Scientist: A leucine on a loop of the target, dihydroneopterin aldolase from the PVC group, nestles against both helices of this 68-residue minibinder.

The target sequence is: MQLELNGLAVACIIGDRPYERTLAQTLRVDLSLTLDAQAARTDALSDTVDYAALTENVRRTLVSAKCWMIERAAKLVLDVCFAEERVQKARVRLVKAGAVAHLESAAVVLEATRAEWRKGVF

The starting binder is: SLEDNYSAEEKELFNMSMRQLAKMLKEAESLEELKGTLRHLENLAAAMEGMGEKRVRKLRKKIKKKMQ

A model of the two together, with the target as the first chain:
Amino acid sequence: MQLELNGLAVACIIGDRPYERTLAQTLRVDLSLTLDAQAARTDALSDTVDYAALTENVRRTLVSAKCWMIERAAKLVLDVCFAEERVQKARVRLVKAGAVAHLESAAVVLEATRAEWRKGVF
Amino acid sequence: SLEDNYSAEEKELFNMSMRQLAKMLKEAESLEELKGTLRHLENLAAAMEGMGEKRVRKLRKKIKKKMQ
Repeated sequence: MQLELNGLAVACIIGDRPYERTLAQTLRVDLSLTLDAQAARTDALSDTVDYAALTENVRRTLVSAKCWMIERAAKLVLDVCFAEERVQKARVRLVKAGAVAHLESAAVVLEATRAEWRKGVF
Repeated sequence: SLEDNYSAEEKELFNMSMRQLAKMLKEAESLEELKGTLRHLENLAAAMEGMGEKRVRKLRKKIKKKMQ
């Protein structure tokens, strides 16, 4: 089963330009999570992911981290996803919209299975 | 309005960002710089709904006036 959480907007410090260290940028976060289908079979709350808690944890992590690199931010979001035991695979897409002329956005995509994440590939 | 849904860290982030935007407005010398400043303000406001709404409205007005 795949759960998609799209369009989470997070105001946070991200980037290495001087103005970026004192001006919140908006990261848009899209998550695609592969879960086992246990909650669909059982209708039990313990068999699913608390989506509200997950999105809040992503937001708080990014706000606190003040990342220099969007790649680092993506790794931290991936870690938040895998803190949910039911997540077997995660795809994180971070979109940085900014004041860069003629470029609407830059995006980083990071995808891993739990096994890959556990080995420290990311 | 009270911004009770935001942490102290988020409130500080908003305040710091608003100061930087005011500085960028003051230093802006082109329409492109003003458009960029406005875009940053709107992105902040969208991500932090309810935070400092009067301050956001006042700065938006100042930016738009300078774009005239």

What surrounds that leucine?

Colleague: It is target Leu23, and nearby the binder covers target Ala9, Ala11, Ile13 and Ala24, while its glutamates reach target Arg59 and Lys66. Every structure and outcome here comes from computation rather than measurement.

Scientist: Call the best design so far the parent sequence. The first candidate combines G36K and A47V in the binder's second helix. Gly36 has no steady contact, and Ala47 rests on target Ala9, Ala11 and Thr26. Does the pair tend to improve or spoil predicted binding?

Colleague: It tends to improve it, so both enter the parent sequence. Binder Lys36 reaches target Tyr19, as do binder Gln20 and Met24, while Val47 lies along target Ala9, Val10 and Ala11. The added coverage probably helps, but this candidate cannot divide the credit.

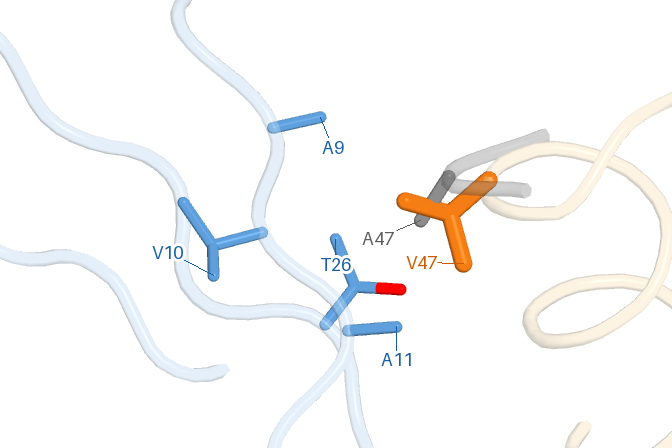
A47V beside target Ala9, Val10, Ala11 and Thr26, with the old side chain gray, the new one orange and target residues blue. Dashes in these pictures mark polar contacts in a single prediction; the text goes by what most predictions agree on, which may be fewer bonds.

Scientist: In the first helix, binder Leu13 touches target Ile13 and Ala24. After L13M, does predicted binding go down?

Colleague: No, it goes up instead, and the mutation is kept. Met13 retains both partners and adds target Ala11 and Cys12. Its longer, flexible side chain presumably follows this nonpolar surface further than branched leucine can.

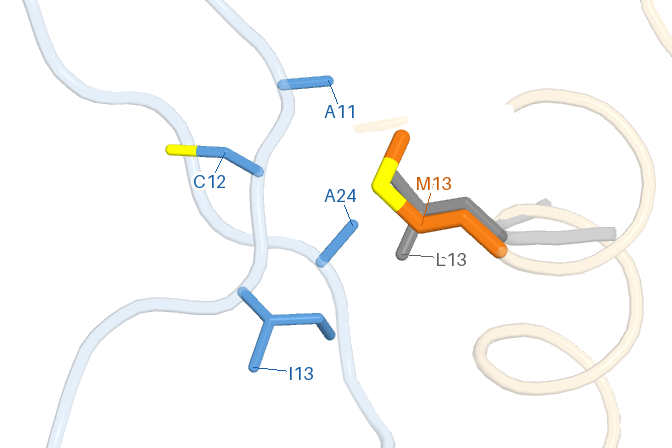
L13M with target Ala11, Cys12, Ile13 and Ala24.

Scientist: Binder Leu25, also in the first helix, makes no lasting target contact. Does L25A make the modelled binder stickier?

Colleague: No, it is predicted to be about equally sticky. Alanine makes no contact either, so this position seems to lie outside the interface. The parent sequence keeps leucine.

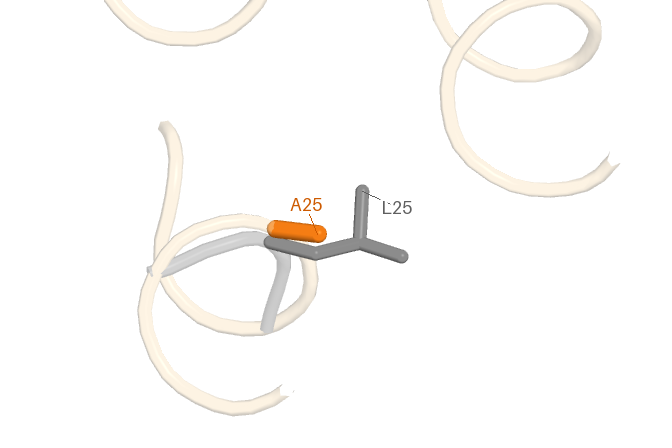
L25A, with no target residue near enough to draw.

Scientist: Binder Leu44, in the second helix, only grazes target Ala24. Is L44R expected to improve or spoil binding?

Colleague: It is expected to spoil it badly, and is dropped. The binder can no longer be placed with confidence. That faint contact doesn't explain the loss, though a long, charged side chain may disturb the packing beneath the interface.

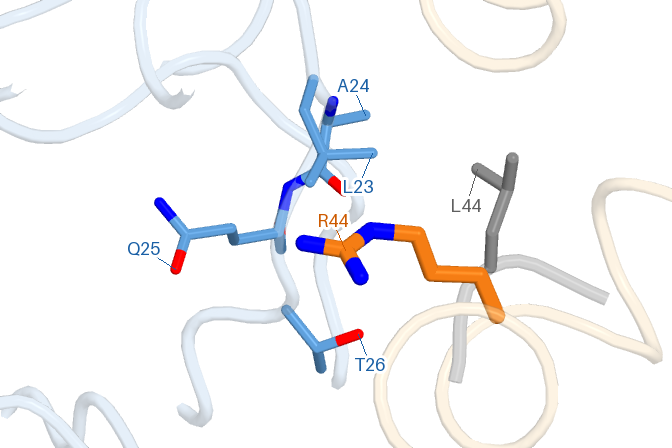
L44R laid onto the parent sequence's pose, with target Leu23, Ala24, Gln25 and Thr26.

Scientist: Binder Leu21, in the first helix, leans on target Leu23. With L21K and L44G together, does predicted binding fall?

Colleague: Yes, steeply, so both leucines stay. No reliable bound arrangement emerges. Lysine brings charge to a nonpolar contact, and glycine removes a side chain and tends to loosen helices, so either or both could be responsible.

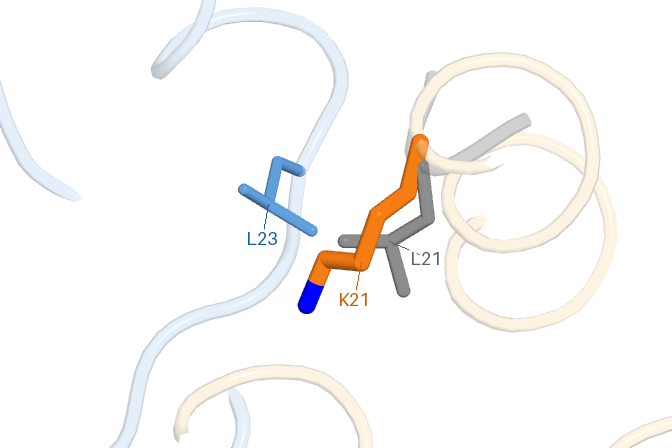
L21K laid onto the parent sequence's pose, with target Leu23.

Scientist: Binder Val47 now covers target Ala9, Val10, Ala11 and Thr26. Is V47W predicted to make the binder stickier?

Colleague: No, far less sticky, so valine stays. Tryptophan holds only target Ala11, and binder Glu9 loses target Val63, Ser64 and Lys66. The bulky ring probably fits poorly against the strands and shifts the binder.

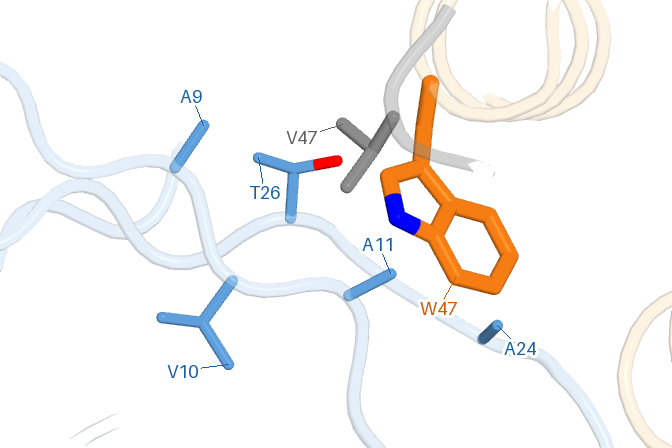
V47W with target Ala9, Val10, Ala11, Ala24 and Thr26.

Scientist: Binder Glu9, in the first helix, touches target Val63, hydrogen-bonds to Ser64 and forms a salt bridge with Lys66. Does E9D improve or spoil computed binding?

Colleague: It spoils it, and is not kept. Aspartate has no steady target contact. It carries the same charge but is a carbon shorter, which suggests that reach matters here.

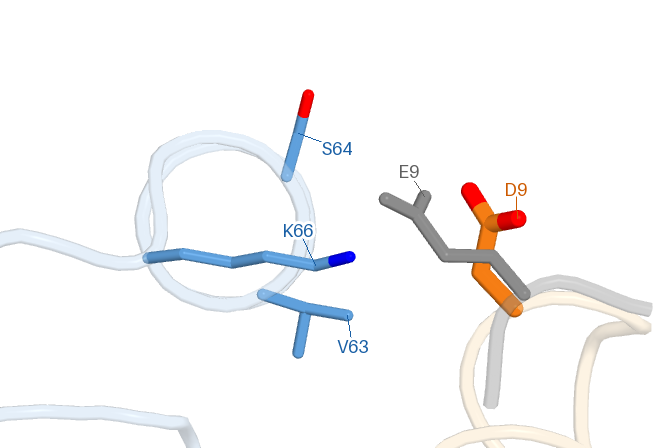
E9D with target Val63, Ser64 and Lys66.

Scientist: V47A restores the binder's original alanine where valine meets target Ala9, Val10, Ala11 and Thr26. Does modelled binding go down?

Colleague: Yes, it goes down, so valine earns its place independently. Alanine keeps only target Ala11 and Thr26, and binder Gln20 and Lys36 slip off target Tyr19. New contacts elsewhere with target Val63 and Thr26 don't compensate. Valine seems to fill a space that alanine underfills and tryptophan overfills.

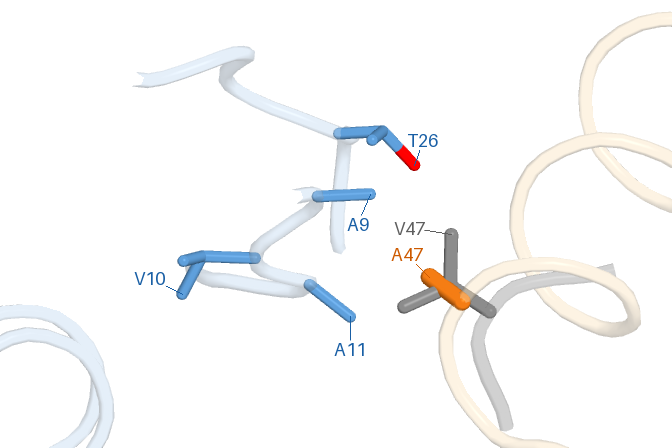
V47A with target Ala9, Val10, Ala11 and Thr26.

Scientist: Binder Asn43, in the second helix, just brushes target Thr26. Does N43D make the binder stickier in the predictions?

Colleague: Yes, it is predicted to be stickier, and joins the parent sequence. Asp43 also only brushes target Thr26, so the contacts don't explain the gain. An electrostatic effect is possible, but that is a guess.

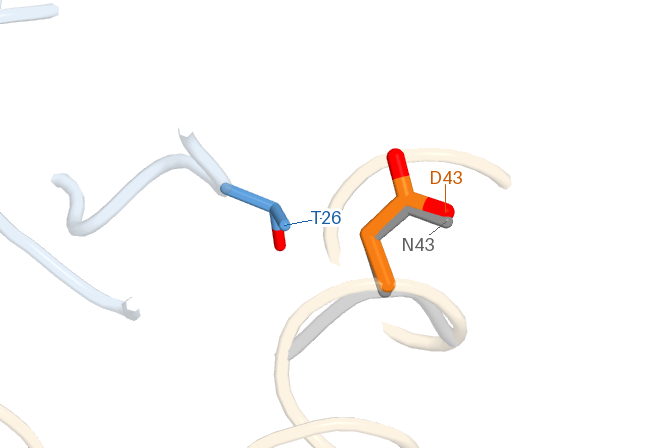
N43D with target Thr26.

Scientist: Return to binder Leu21, against target Leu23. Does L21D tend to improve or spoil predicted binding?

Colleague: It spoils it severely, so leucine remains. Aspartate hardly meets target Leu23. Target Tyr19 loses its packing with binder Gln20 and Met24 and its hydrogen bond with Lys36, although binder Ser17 gains packing on target Ala24. A short, charged side chain is probably a poor cover for the target's leucine.

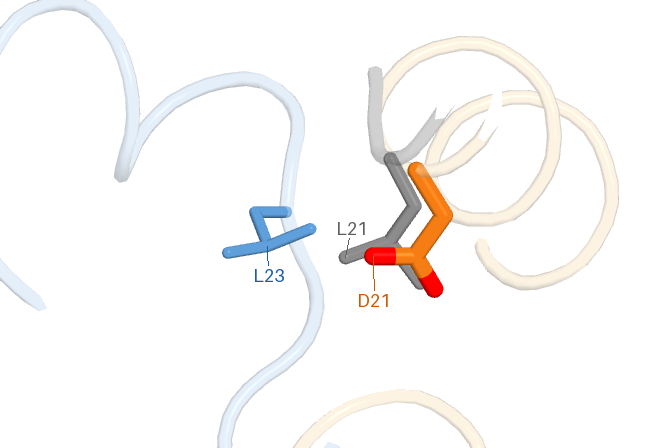
L21D with target Leu23.

Scientist: Binder Gln20, in the first helix, lies against target Tyr19, Thr22 and Leu23, and hydrogen-bonds to that threonine. After Q20F, does predicted binding drop?

Colleague: Yes, it drops, and glutamine stays. Phenylalanine still touches target Tyr19 and Leu23 but loses Thr22. Binder Ser17 also loses its backbone bond to that threonine, and binder Met24 loses its packing. The ring cannot replace the hydrogen bond and may crowd its neighbours.

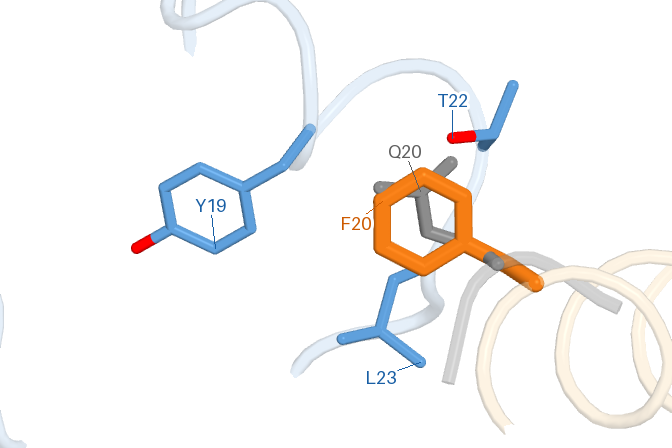
Q20F with target Tyr19, Thr22 and Leu23.

Scientist: Binder Met13 spans target Ala11, Cys12, Ile13 and Ala24, while binder Met24, further along that helix, meets target Tyr19 and Leu23. Do M13V and M24F make the modelled binder stickier?

Colleague: No, it is predicted to be less sticky, and neither is kept. Binder Val13 only skims the surface, Phe24 retains both partners, and Glu9 loses its packing on target Val63 and its salt bridge. Valine's shorter reach is the likelier cause, but neither mutation is tested alone.

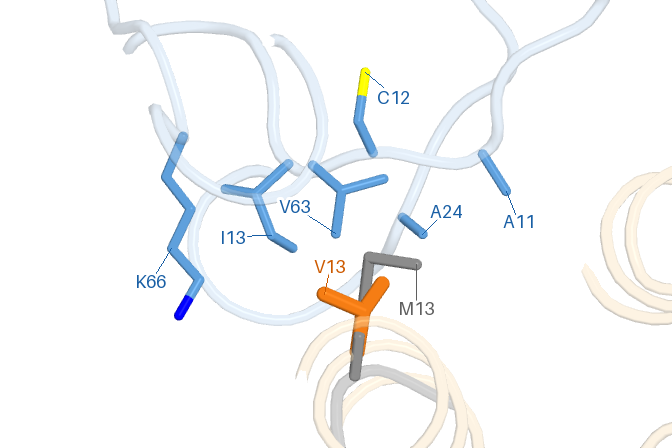
M13V with target Ala11, Cys12, Ile13, Ala24, Val63 and Lys66.

Scientist: With Asp43 in the parent sequence, binder Val47 still sits on target Ala9, Val10, Ala11 and Thr26. Is V47W expected to improve or spoil binding in this setting?

Colleague: It is again expected to spoil it badly, and is dropped. Tryptophan touches only target Ala11, and binder Glu9 loses the same partners as before. That supports a size limit at position 47.

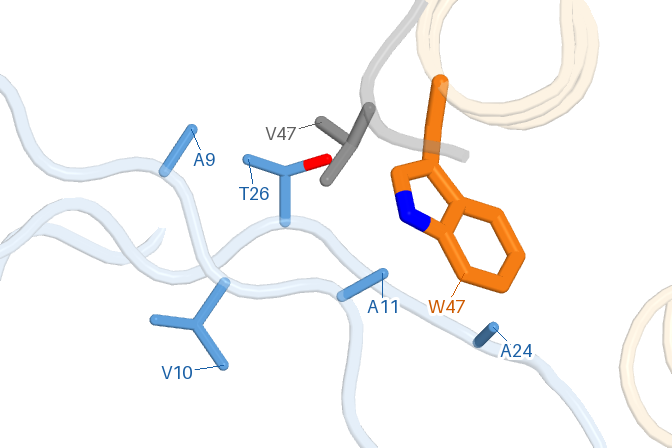
V47W beside target Ala9, Val10, Ala11, Ala24 and Thr26.

Scientist: Binder Glu9 holds target Val63, Ser64 and Lys66, and binder Gln20 holds target Tyr19, Thr22 and Leu23. After E9F with Q20R, does computed binding go down?

Colleague: Yes, a long way, so neither carries forward. Binder Phe9 has no steady contact, whereas Arg20 preserves glutamine's partners and hydrogen bond. Binder Met24 also leaves target Tyr19. Losing glutamate probably matters most, though arginine cannot be cleared.

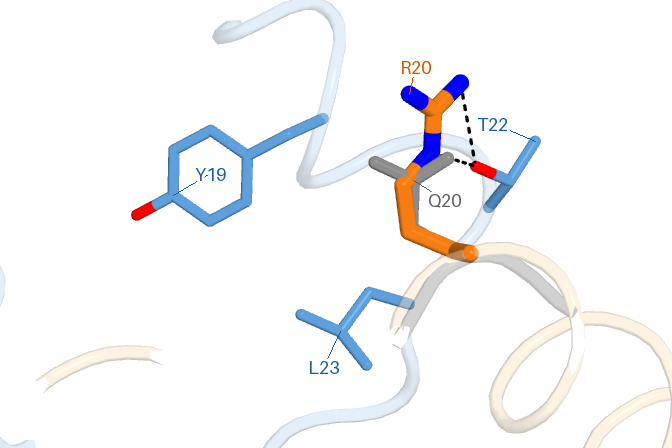
Q20R with target Tyr19, Thr22 and Leu23.

Scientist: Next to binder Glu9 and its bridge to target Lys66, binder Glu10 forms a salt bridge with target Arg59. Are E9H and E10Q together predicted to make the binder stickier?

Colleague: No, far less sticky, and both glutamates stay. The predicted placement is too uncertain to read contacts from. Removing both negative charges plausibly releases this end of the helix from the target's basic residues.

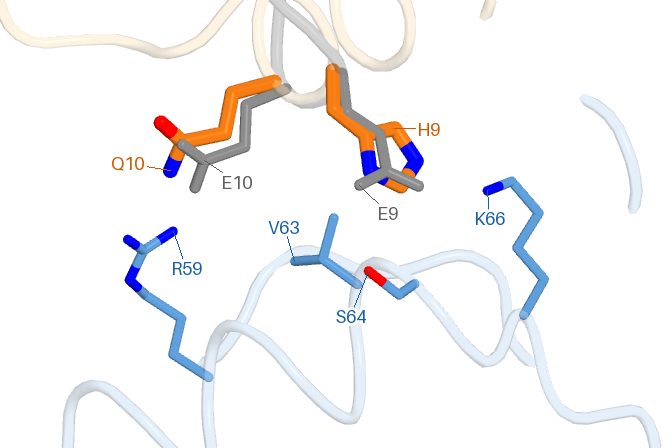
E9H and E10Q laid onto the parent sequence's pose, with target Arg59, Val63, Ser64 and Lys66.

Scientist: Binder Lys36 now both rests against target Tyr19 and hydrogen-bonds to it. Does K36F improve or spoil predicted binding?

Colleague: It seems to do neither, so lysine stays. Phenylalanine meets the tyrosine without a hydrogen bond. Either that bond contributes little or aromatic packing makes up for it.

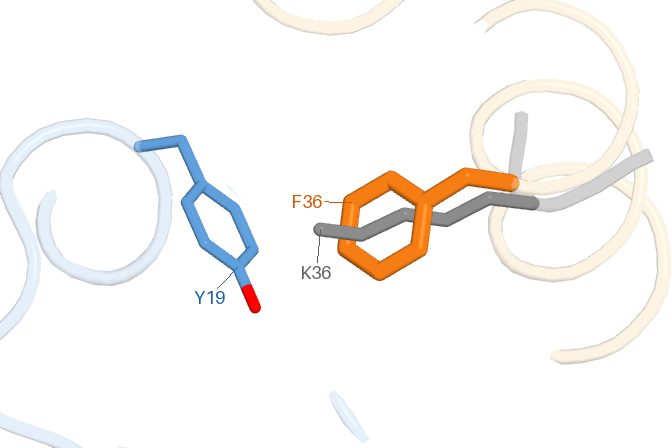
K36F with target Tyr19.

Scientist: Binder Met16, in the first helix, contacts target Ile13 and Thr22. After M16H, does modelled binding weaken?

Colleague: Yes, it weakens, and methionine is retained. Histidine loses the isoleucine and only grazes the threonine, while binder Met24 and Lys36 let go of target Tyr19. A rigid, polar ring probably suits this spot less than a flexible, nonpolar chain.

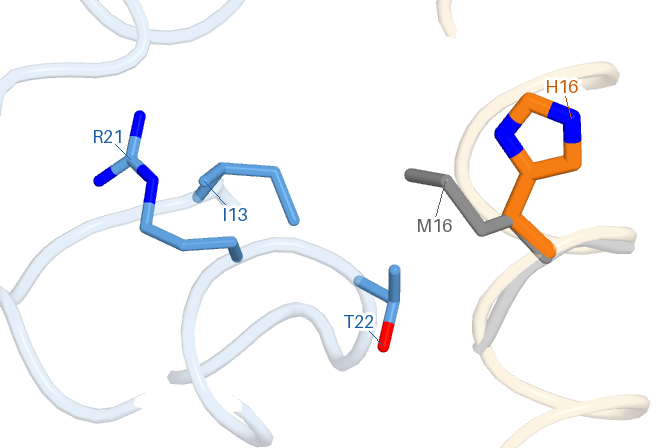
M16H with target Ile13, Arg21 and Thr22.

Scientist: Consider binder Gln20 again, touching target Tyr19 and Leu23 and hydrogen-bonded to Thr22. Is Q20T expected to make the binder stickier?

Colleague: No, about equally sticky, so the parent sequence stands. The new threonine gives up target Tyr19 but keeps Leu23 and the bond to Thr22, adding a bond to that residue's backbone. Set beside Q20F, this suggests hydrogen bonding matters more than size here.

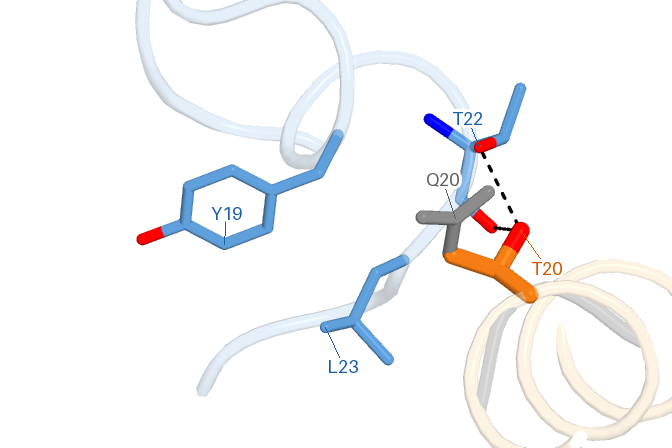
Q20T with target Tyr19, Thr22 and Leu23.

Scientist: Take E9H alone, replacing the binder glutamate that engages target Val63, Ser64 and Lys66. Does it tend to improve or spoil predicted binding?

Colleague: It tends to spoil it, though less than when paired with E10Q, and is dropped. Histidine scarcely reaches target Val63 and Lys66. Binder Met13 loses target Ile13, and new contacts between binder Arg39 and target Gly98 don't compensate. Position 9 appears to need both charge and length, and the milder loss suggests binder Glu10 contributes too.

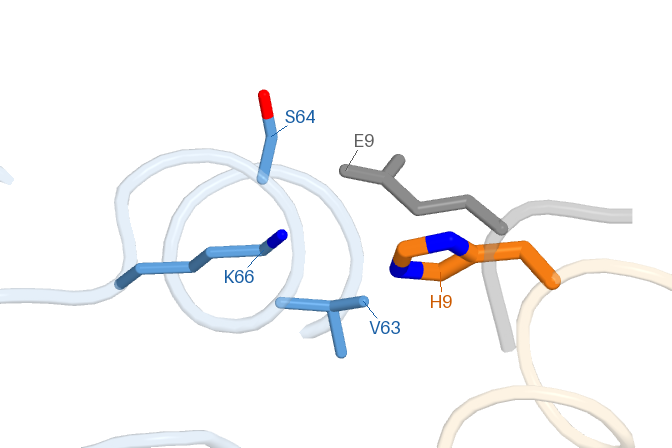
E9H with target Val63, Ser64 and Lys66.

Scientist: Which design comes out best overall?

Colleague: The one carrying L13M, G36K, N43D and A47V. It is predicted to bind far better than the start, with a confidently modelled interface.

Its sequence is: SLEDNYSAEEKEMFNMSMRQLAKMLKEAESLEELKKTLRHLEDLAAVMEGMGEKRVRKLRKKIKKKMQ

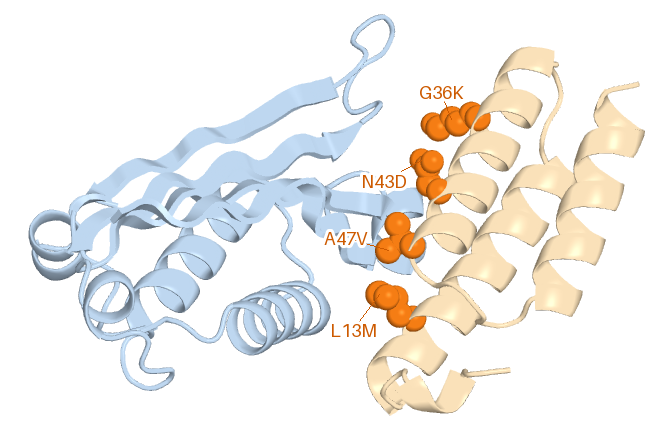
The final complex, with the target pale blue, the binder pale orange and side chains that differ from the start as orange spheres.

Scientist: So what does this target want from a binder?

Colleague: The predictions favor nonpolar side chains sized to the surface: binder Val47 on the strand from target Ala9 to Ala11, binder Met13 and Met16 around target Ile13, and binder Leu21 against target Leu23. Binder Met24 and His40 also surround that leucine, and binder Ser17 bonds to the neighbouring backbone, though none of these three is tested alone.

Among polar contacts, they favor binder Glu9 reaching target Ser64 and Lys66, probably supported by binder Glu10 opposite target Arg59. Binder position 20 suits glutamine or threonine, which hydrogen-bond to target Thr22. Lysine or phenylalanine at binder position 36 can cover target Tyr19, and aspartate is preferred to asparagine at 43 for unclear reasons.

On the binder, the predictions argue against charge in place of Leu21 or Leu44, tryptophan or alanine at 47, histidine at 16, phenylalanine at 20, and shortening or neutralizing Glu9.